# Designing a minibinder for a Bacteroidota protein-tyrosine-phosphatase

The target is a protein-tyrosine-phosphatase from Bacteroidota.

Target sequence: MNVLFVCQGNTCRSPLAEGILKKLYHRSGISGLVDSAGFSPENEGASPNPLAVAVAMEHGIRIEDKRARTFQQEDFTRFDIIYVMDQPVMDQVVAMARSNVAMEKVDFLMNLCNPEQNTAVPDPYNAGAIAYNSVYSLIEKACIQLENKLKHHA

Starting binder sequence: SAKRRALERARREFYFARRQLEEYRATSDELVRARDRWQAFSAVRRALRALERVHDAEPDDELEEIIRLVRRYLASPRFVEEGDEFIREFERLA

Predicted starting complex, target first:
């Protein structure tokens, strides 16, 4: 199962999700690509936010080598499912979807925890270390739900 | 019954999808159009999953026919245009 996480900047929420799911794939023996992308061209090549790196490291997850990249049309081919962090990102991803198959791959990450609610993962950008801990916990819960689904269907 | 509840849920989702496609046709904002299309598609897919869950637990010829109709609609390259015809066909079968 190839999974892509998308947030606006690709420096906070989506690198955390990528790191978390890679760890869960490793511990459960699940195969597949796990990556993240964004919609902020000015961030191309940027390292993750230091607070995201710090909270990941507290959980034994290394994301400091991740580099931000822009979401691309070929991502619909490369990945089986695309999780978005919020509505503005959903709008941008599905605007690039050119087929029903591409649209079928896209969902809100938090729908793994709260089906059909389309709940956003809050943007922690200006909120400090406590917000990053909260965001990490939300993303981890969703990724554990995905891990469980993949173990039962693998 | 589980069958009746699933059909009632599916009907609510199909009419929600119709409302999204009505907005899709009425707006020229490309991001809003993309959102409306995805919301409509997602609603129909949710309905399909609810119907399939009931049918898998207790196979039913009427549900199977409706499921085939919904799958055909989701696969249609004219999904946006065919919504009203789809609802008419669903109501004929249900």
């Amino acid at each position: 199962m190839n999974v892509l996480f998308v947030c606006q900047g690709n420096t906070c929420r989506s690198p955390l999700a990528e790191g978390i799911l890679k760890k869960l794939y490793h511990r459960s023996g699940i195969s597949g690509l796990v990556d993240s992308a964004g919609f902020s061209p000015e961030n191309e090549g940027a390292s993750p936010n230091p607070l995201a790196v710090a909270v990941a490291m507290e959980h034994g997850i290394r994301i400091e080598d991740k580099r931000a990249r822009t979401f691309q049309q070929e991502d619909f081919t490369r990945f089986d499912i695309i999780y978005v962090m919020d509505q503005p990102v959903m709008d941008q991803v599905v605007a690039m979807a050119r087929s029903n198959v591409a649209m079928e791959k896209v969902d809100f990450l938090m729908n793994l925890c709260n089906p059909e609610q389309n709940t956003a993962v809050p943007d922690p950008y200006n909120a400090g270390a406590i917000a990053y801990n909260s965001v990490y916990s939300l993303i981890e819960k969703a990724c554990i739900q995905l891990e469980n689904k993949l173990k039962h269907h693998a | 019954s589980a069958k009746r509840r699933a059909l009632e849920r599916a009907r609510r989702e199909f009419y929600f999808a119709r409302r999204q496609l009505e907005e899709y046709r009425a707006t020229s904002d490309e991001l809003v159009r993309a959102r409306d299309r995805w919301q409509a598609f997602s609603a129909v897919r949710r309905a399909l999953r609810a119907l399939e869950r009931v049918h898998d637990a207790e196979p039913d010829d009427e549900l199977e026919e409706i499921i085939r109709l919904v799958r055909r609609y989701l696969a249609s390259p004219r999904f946006v245009e065919e919504g009203d015809e789809f609802i008419r066909e669903f109501e004929r079968l249900a």

All structures and outcomes here are computed rather than measured, with the effect of each change inferred from a prediction of the interface.

## Helices 2 and 3 opposite target Asp91, Asn100 and Glu104

What do R35F and A75L do to the starting binder?

Result: Predicted affinity is much lower, and the starting design remains the current lead. Binder Arg35 originally lies against target Gln87 and forms a salt bridge with Asp91, while binder Ala75 only grazes target Asn100. The variant cannot be placed reliably on the target. Phenylalanine has no charge to pair with aspartate, which is a plausible cause, although A75L may contribute.

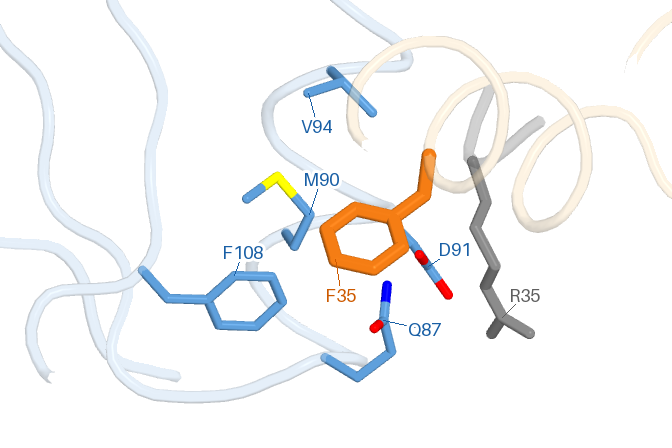
R35F overlaid on the earlier design's pose, with the old side chain gray, the new one orange and target Gln87, Met90, Asp91, Val94 and Phe108 blue. In every panel, a dashed line is a polar contact in that particular model; the text goes by what most predictions agree on, which may be fewer bonds.

How does a variant with F16E and L74R compare?

Result: Predicted affinity is higher, and both changes enter the current lead. Binder position 74, in helix 3, keeps its backbone hydrogen bond to target Asn100, and its new arginine adds a salt bridge to target Glu104. Binder Arg45 also trades packing against Glu104 for a salt bridge. Position 16 makes no lasting contact in either form, so charge pairing is the likelier explanation, though neither change is tested alone.

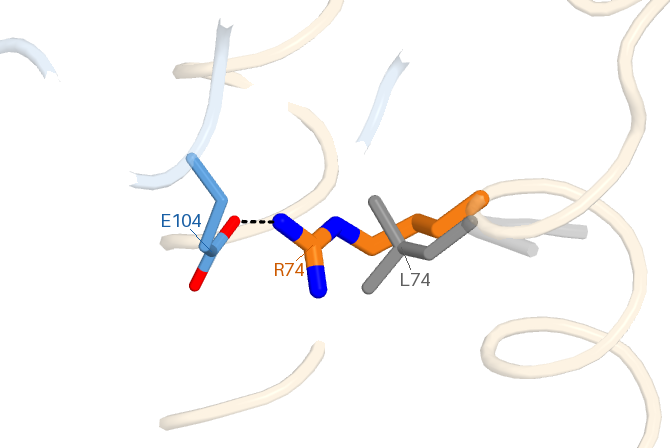
L74R beside target Glu104.

## Helix 2 along the target's helices

What follows from Q39R and E52R?

Result: The pair is predicted to weaken binding and is dropped. Binder Arg39 gains a hydrogen bond to target Gln87 that Gln39 lacks, and binder position 52 has no consistent target partner before or after. These contacts do not explain the decline.

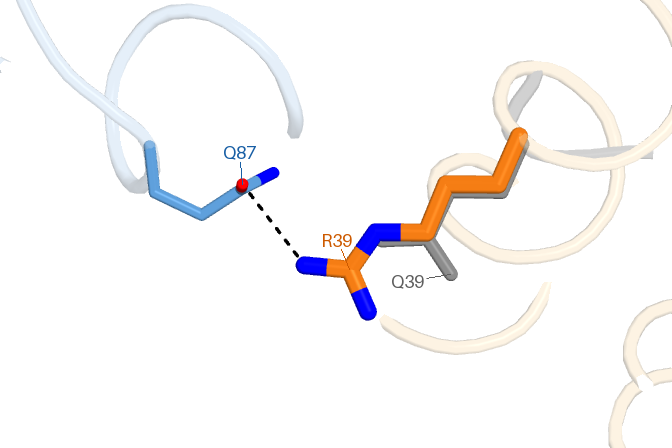
Q39R beside target Gln87.

Where do F41I and R45N leave the design?

Result: Predicted affinity decreases, so the current lead stays. Binder Phe41 spans target Asn100, Met103 and Glu104, whereas the smaller isoleucine reaches only Asn100 and Met103. Binder Asn45 touches Glu104 but cannot form a salt bridge. Binder Trp38 gains contact with Met103, but Leu31 and Arg35 lose their packing against target Asp91, and binder Arg37 loses its hydrogen bond to target Val94. This suggests that the helix sits differently.

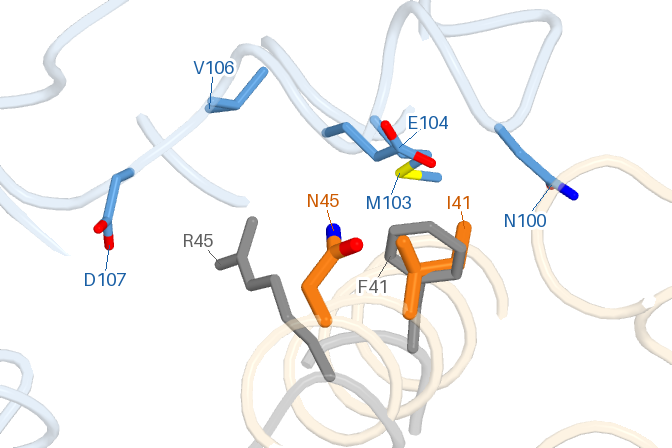
F41I and R45N with target Asn100, Met103, Glu104, Val106 and Asp107.

What is the effect of two methionines, A34M and R45M?

Result: This variant is expected to be a much weaker binder and is set aside. In the current lead, binder Ala34 rests against target Val94 and Ala95. Methionine may be too bulky there, and at position 45 it removes the charge that pairs with target Glu104. No dependable bound arrangement emerges, so both explanations are inferences.

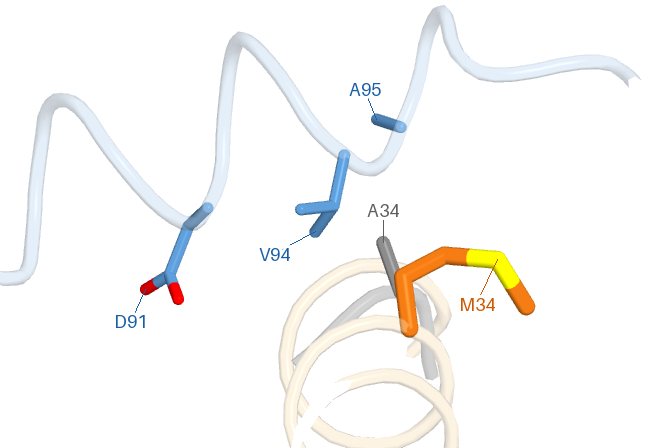
A34M with target Asp91, Val94 and Ala95.

What if the same positions shrink, with A34G and R45A?

Result: Predicted affinity decreases sharply, and neither change is kept. Binder Gly34 only brushes target Val94, and binder Ala45 loses the link to target Glu104. Glycine removes a methyl group from the interface and tends to destabilize helices, so alanine may be the better fit at 34. The lost salt bridge could also account for part of the drop.

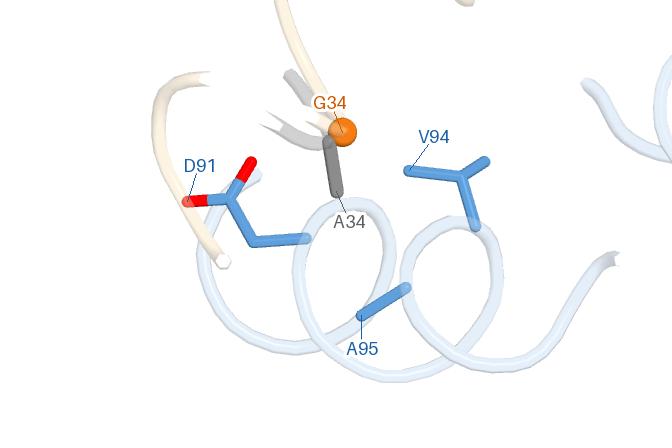
A34G with target Asp91, Val94 and Ala95.

## The aromatic middle of helix 2

How does the design respond to W38Y and R45N?

Result: Predicted affinity is lower, leaving the current lead in place. Like tryptophan, binder Tyr38 contacts target Met90 and Val94 and hydrogen-bonds to the Val106 backbone, but it meets Met103 in place of Phe108. Binder Asn45 hardly reaches target Glu104. Packing also lapses between binder Leu31 and target Asp91, and between binder Arg35 and target Gln87. The smaller ring may fill this hydrophobic patch less well, but its effect cannot be separated from that of R45N.

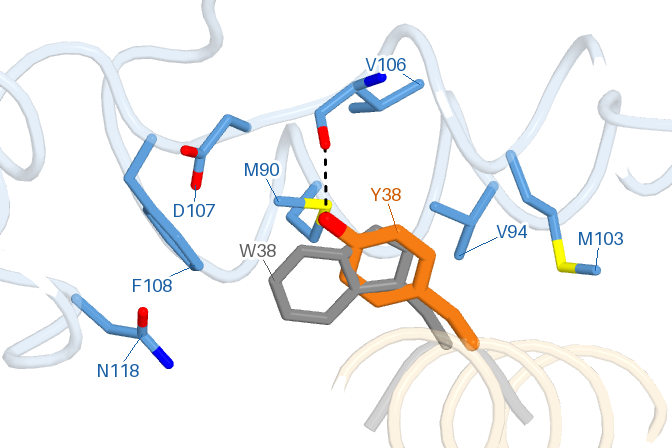
W38Y with target Met90, Val94, Met103, Val106, Asp107, Phe108 and Asn118.

What happens with A34S and F41H?

Result: These changes are predicted to weaken binding greatly and are discarded. The variant has no trustworthy placement on the target. Both changes put more polar side chains against nonpolar groups, with binder position 34 facing target Val94 and Ala95, and position 41 facing target Met103. Burying polar atoms without hydrogen-bond partners may be the cost.

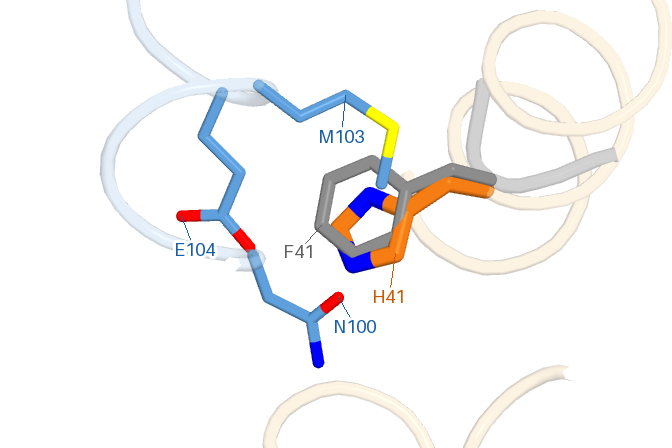
F41H with target Asn100, Met103 and Glu104.

## The rim of the interface and beyond

Do Q39K and F79L alter the prediction?

Result: Predicted affinity is far lower, and the current lead is retained. Binder Gln39 has no regular target partner in that design, and Phe79, in helix 4, only skims target Asn100. The variant's bound position is uncertain, and the earlier contacts do not explain so large an effect.

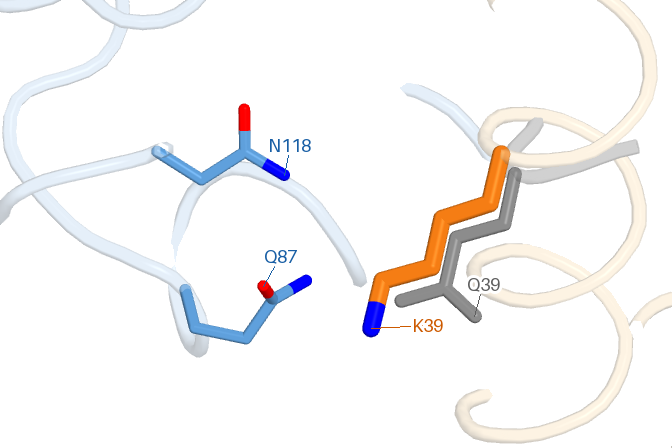
Q39K with target Gln87 and Asn118.

What comes of combining D36H with E58R?

Result: Predicted affinity increases, and this variant becomes the current lead. Neither binder position 36, in helix 2, nor 58, in a loop, engages the target consistently before or after, so contacts offer no explanation. The binder does become more positive, which might suit a site bearing target Asp91, Glu104, Asp107 and Glu116.

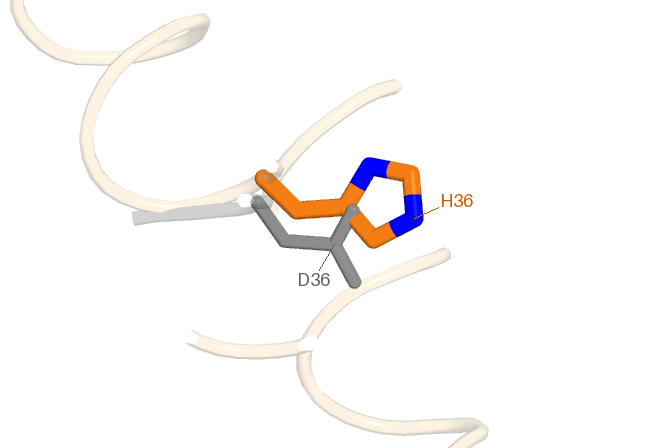
D36H, with no target residue near enough to be drawn.

## Helix 2 opposite target Gln87 through Ala97

How does a variant carrying L31N and R37L fare?

Result: It is expected to be a far weaker binder and is not carried forward. Binder Leu31 lies against target Asp91 and Gln92, while Asn31 makes only glancing contact with Asp91 and Ala95. Binder Leu37 still meets target Met103 but cannot donate arginine's hydrogen bonds to the backbone of Val94 and Ala97. At target Glu104, binder Arg74 gains packing while Arg45 loses its salt bridge. Any of these losses could contribute.

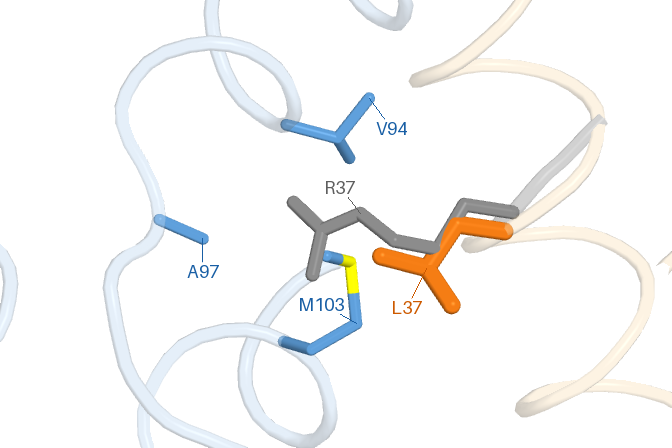
R37L with target Val94, Ala97 and Met103.

What does Q39R do when paired with E65R?

Result: The combination is predicted to strengthen binding, and both changes join the current lead. Binder Arg39 turns a faint contact with target Gln87 into a hydrogen bond, while binder position 65 has no persistent contact in either form. The same bond appears with Q39R and E52R, where predicted affinity decreases, so it cannot decide the outcome alone. The difference may lie in the partner change or in the intervening D36H and E58R.

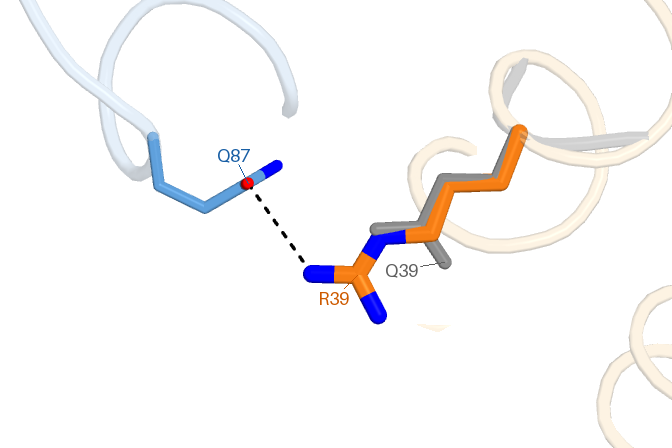
Q39R shown with target Gln87.

What is the outcome of R37A together with R39Y?

Result: Predicted affinity decreases, and both arginines stay. Binder Tyr39 preserves the hydrogen bond to target Gln87, but binder Ala37 loses the bonds to the backbone of target Val94 and Ala97 and scarcely reaches Met103. Binder Trp38 also loses contact with target Asn118. The contacts point toward position 37 without isolating it.

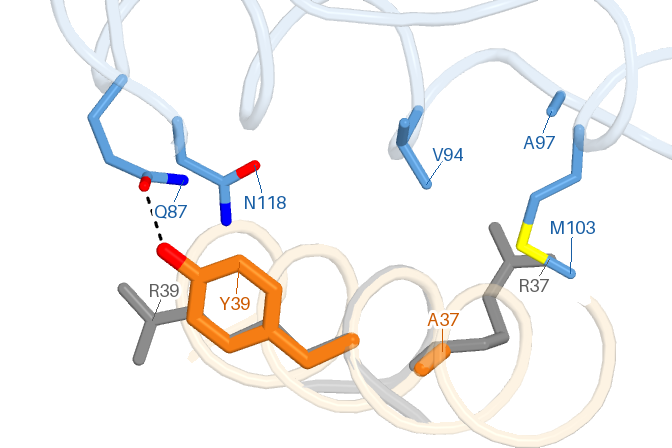
R37A and R39Y with target Gln87, Val94, Ala97, Met103 and Asn118.

How do R37K and A75Y affect the design?

Result: Predicted affinity is much lower, so the variant is dropped. Binder Lys37 keeps the charge and the contact with target Met103, but not the backbone hydrogen bonds, suggesting that arginine's branched tip matters. Binder Tyr75 lightly touches target Asn100 and Glu104, and binder Arg45 loses both its hydrogen bond and its salt bridge to Glu104, perhaps through crowding. Binder Glu13 no longer sits near the like charge of target Glu116, but any relief appears insufficient.

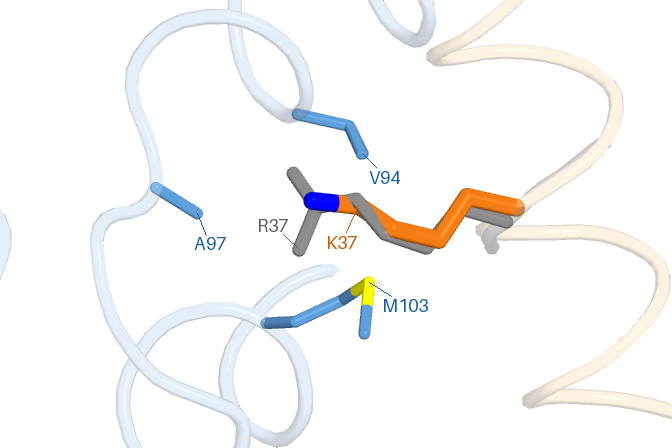
R37K with target Val94, Ala97 and Met103.

## Contacts with target Glu116, Asp91 and Ala95

What do R9M and R35I produce?

Result: They are predicted to weaken binding severely, and the current lead stands. Binder Arg9, in helix 1, forms a salt bridge with target Glu116, as binder Arg35 does with target Asp91. Neither replacement can do so, and the variant finds no convincing docking position. As with R35F, lost charge pairing is a reasonable inference, but either change could be responsible.

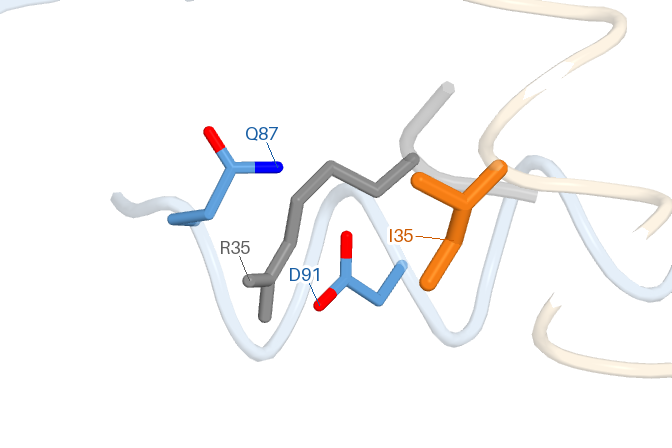
R35I with target Gln87 and Asp91.

How does the pair E30Y and P77E compare with the current lead?

Result: Predicted affinity is lower, and neither change is adopted. Binder Tyr30 rests against target Ala95, as Glu30 does, while binder Glu77 loses proline's marginal contact with target Asn100. These small differences explain little, though replacing proline may loosen the binder's loop.

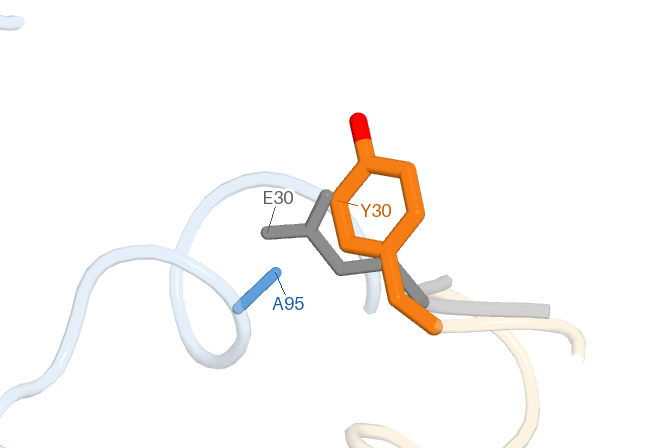
E30Y beside target Ala95.

## The whole interface

The best design is the variant that introduces Q39R and E65R, and it also carries F16E, L74R, D36H and E58R. Its predicted affinity is much higher than that of the starting design, and its interface is modelled with confidence.

Final binder sequence: SAKRRALERARREFYEARRQLEEYRATSDELVRARHRWRAFSAVRRALRALERVHDARPDDELERIIRLVRRYRASPRFVEEGDEFIREFERLA

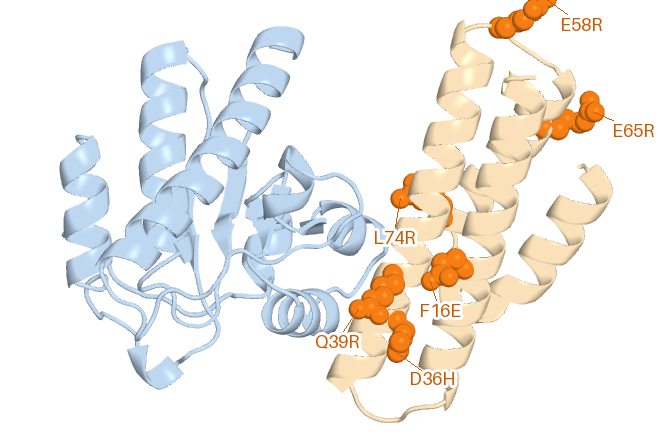
The whole final complex, with the target pale blue, the binder pale orange and side chains that differ from the start as orange spheres.

The predictions favor an interface carried by binder helix 2. Its nonpolar face has leucine at 31, a compact alanine at 34 against target Val94 and Ala95, tryptophan at 38 against target Met90, Val94 and Phe108, and phenylalanine at 41 over target Met103.

Around this face they favor arginines: binder 35 for target Asp91, binder 45 and 74 for target Glu104, binder 9 for target Glu116, and binder 37 for the backbone of target Val94 and Ala97. Binder Arg39 reaches target Gln87, though its benefit is uncertain.

They disfavor enlarging or shrinking binder Ala34, using smaller side chains at 38 or 41, making the nonpolar face polar, and replacing Arg35, Arg37 or Arg45. Added positive charge is no general remedy, since it accompanies both gains and losses in predicted affinity. Because every variant combines two changes, these preferences for single positions remain inferences.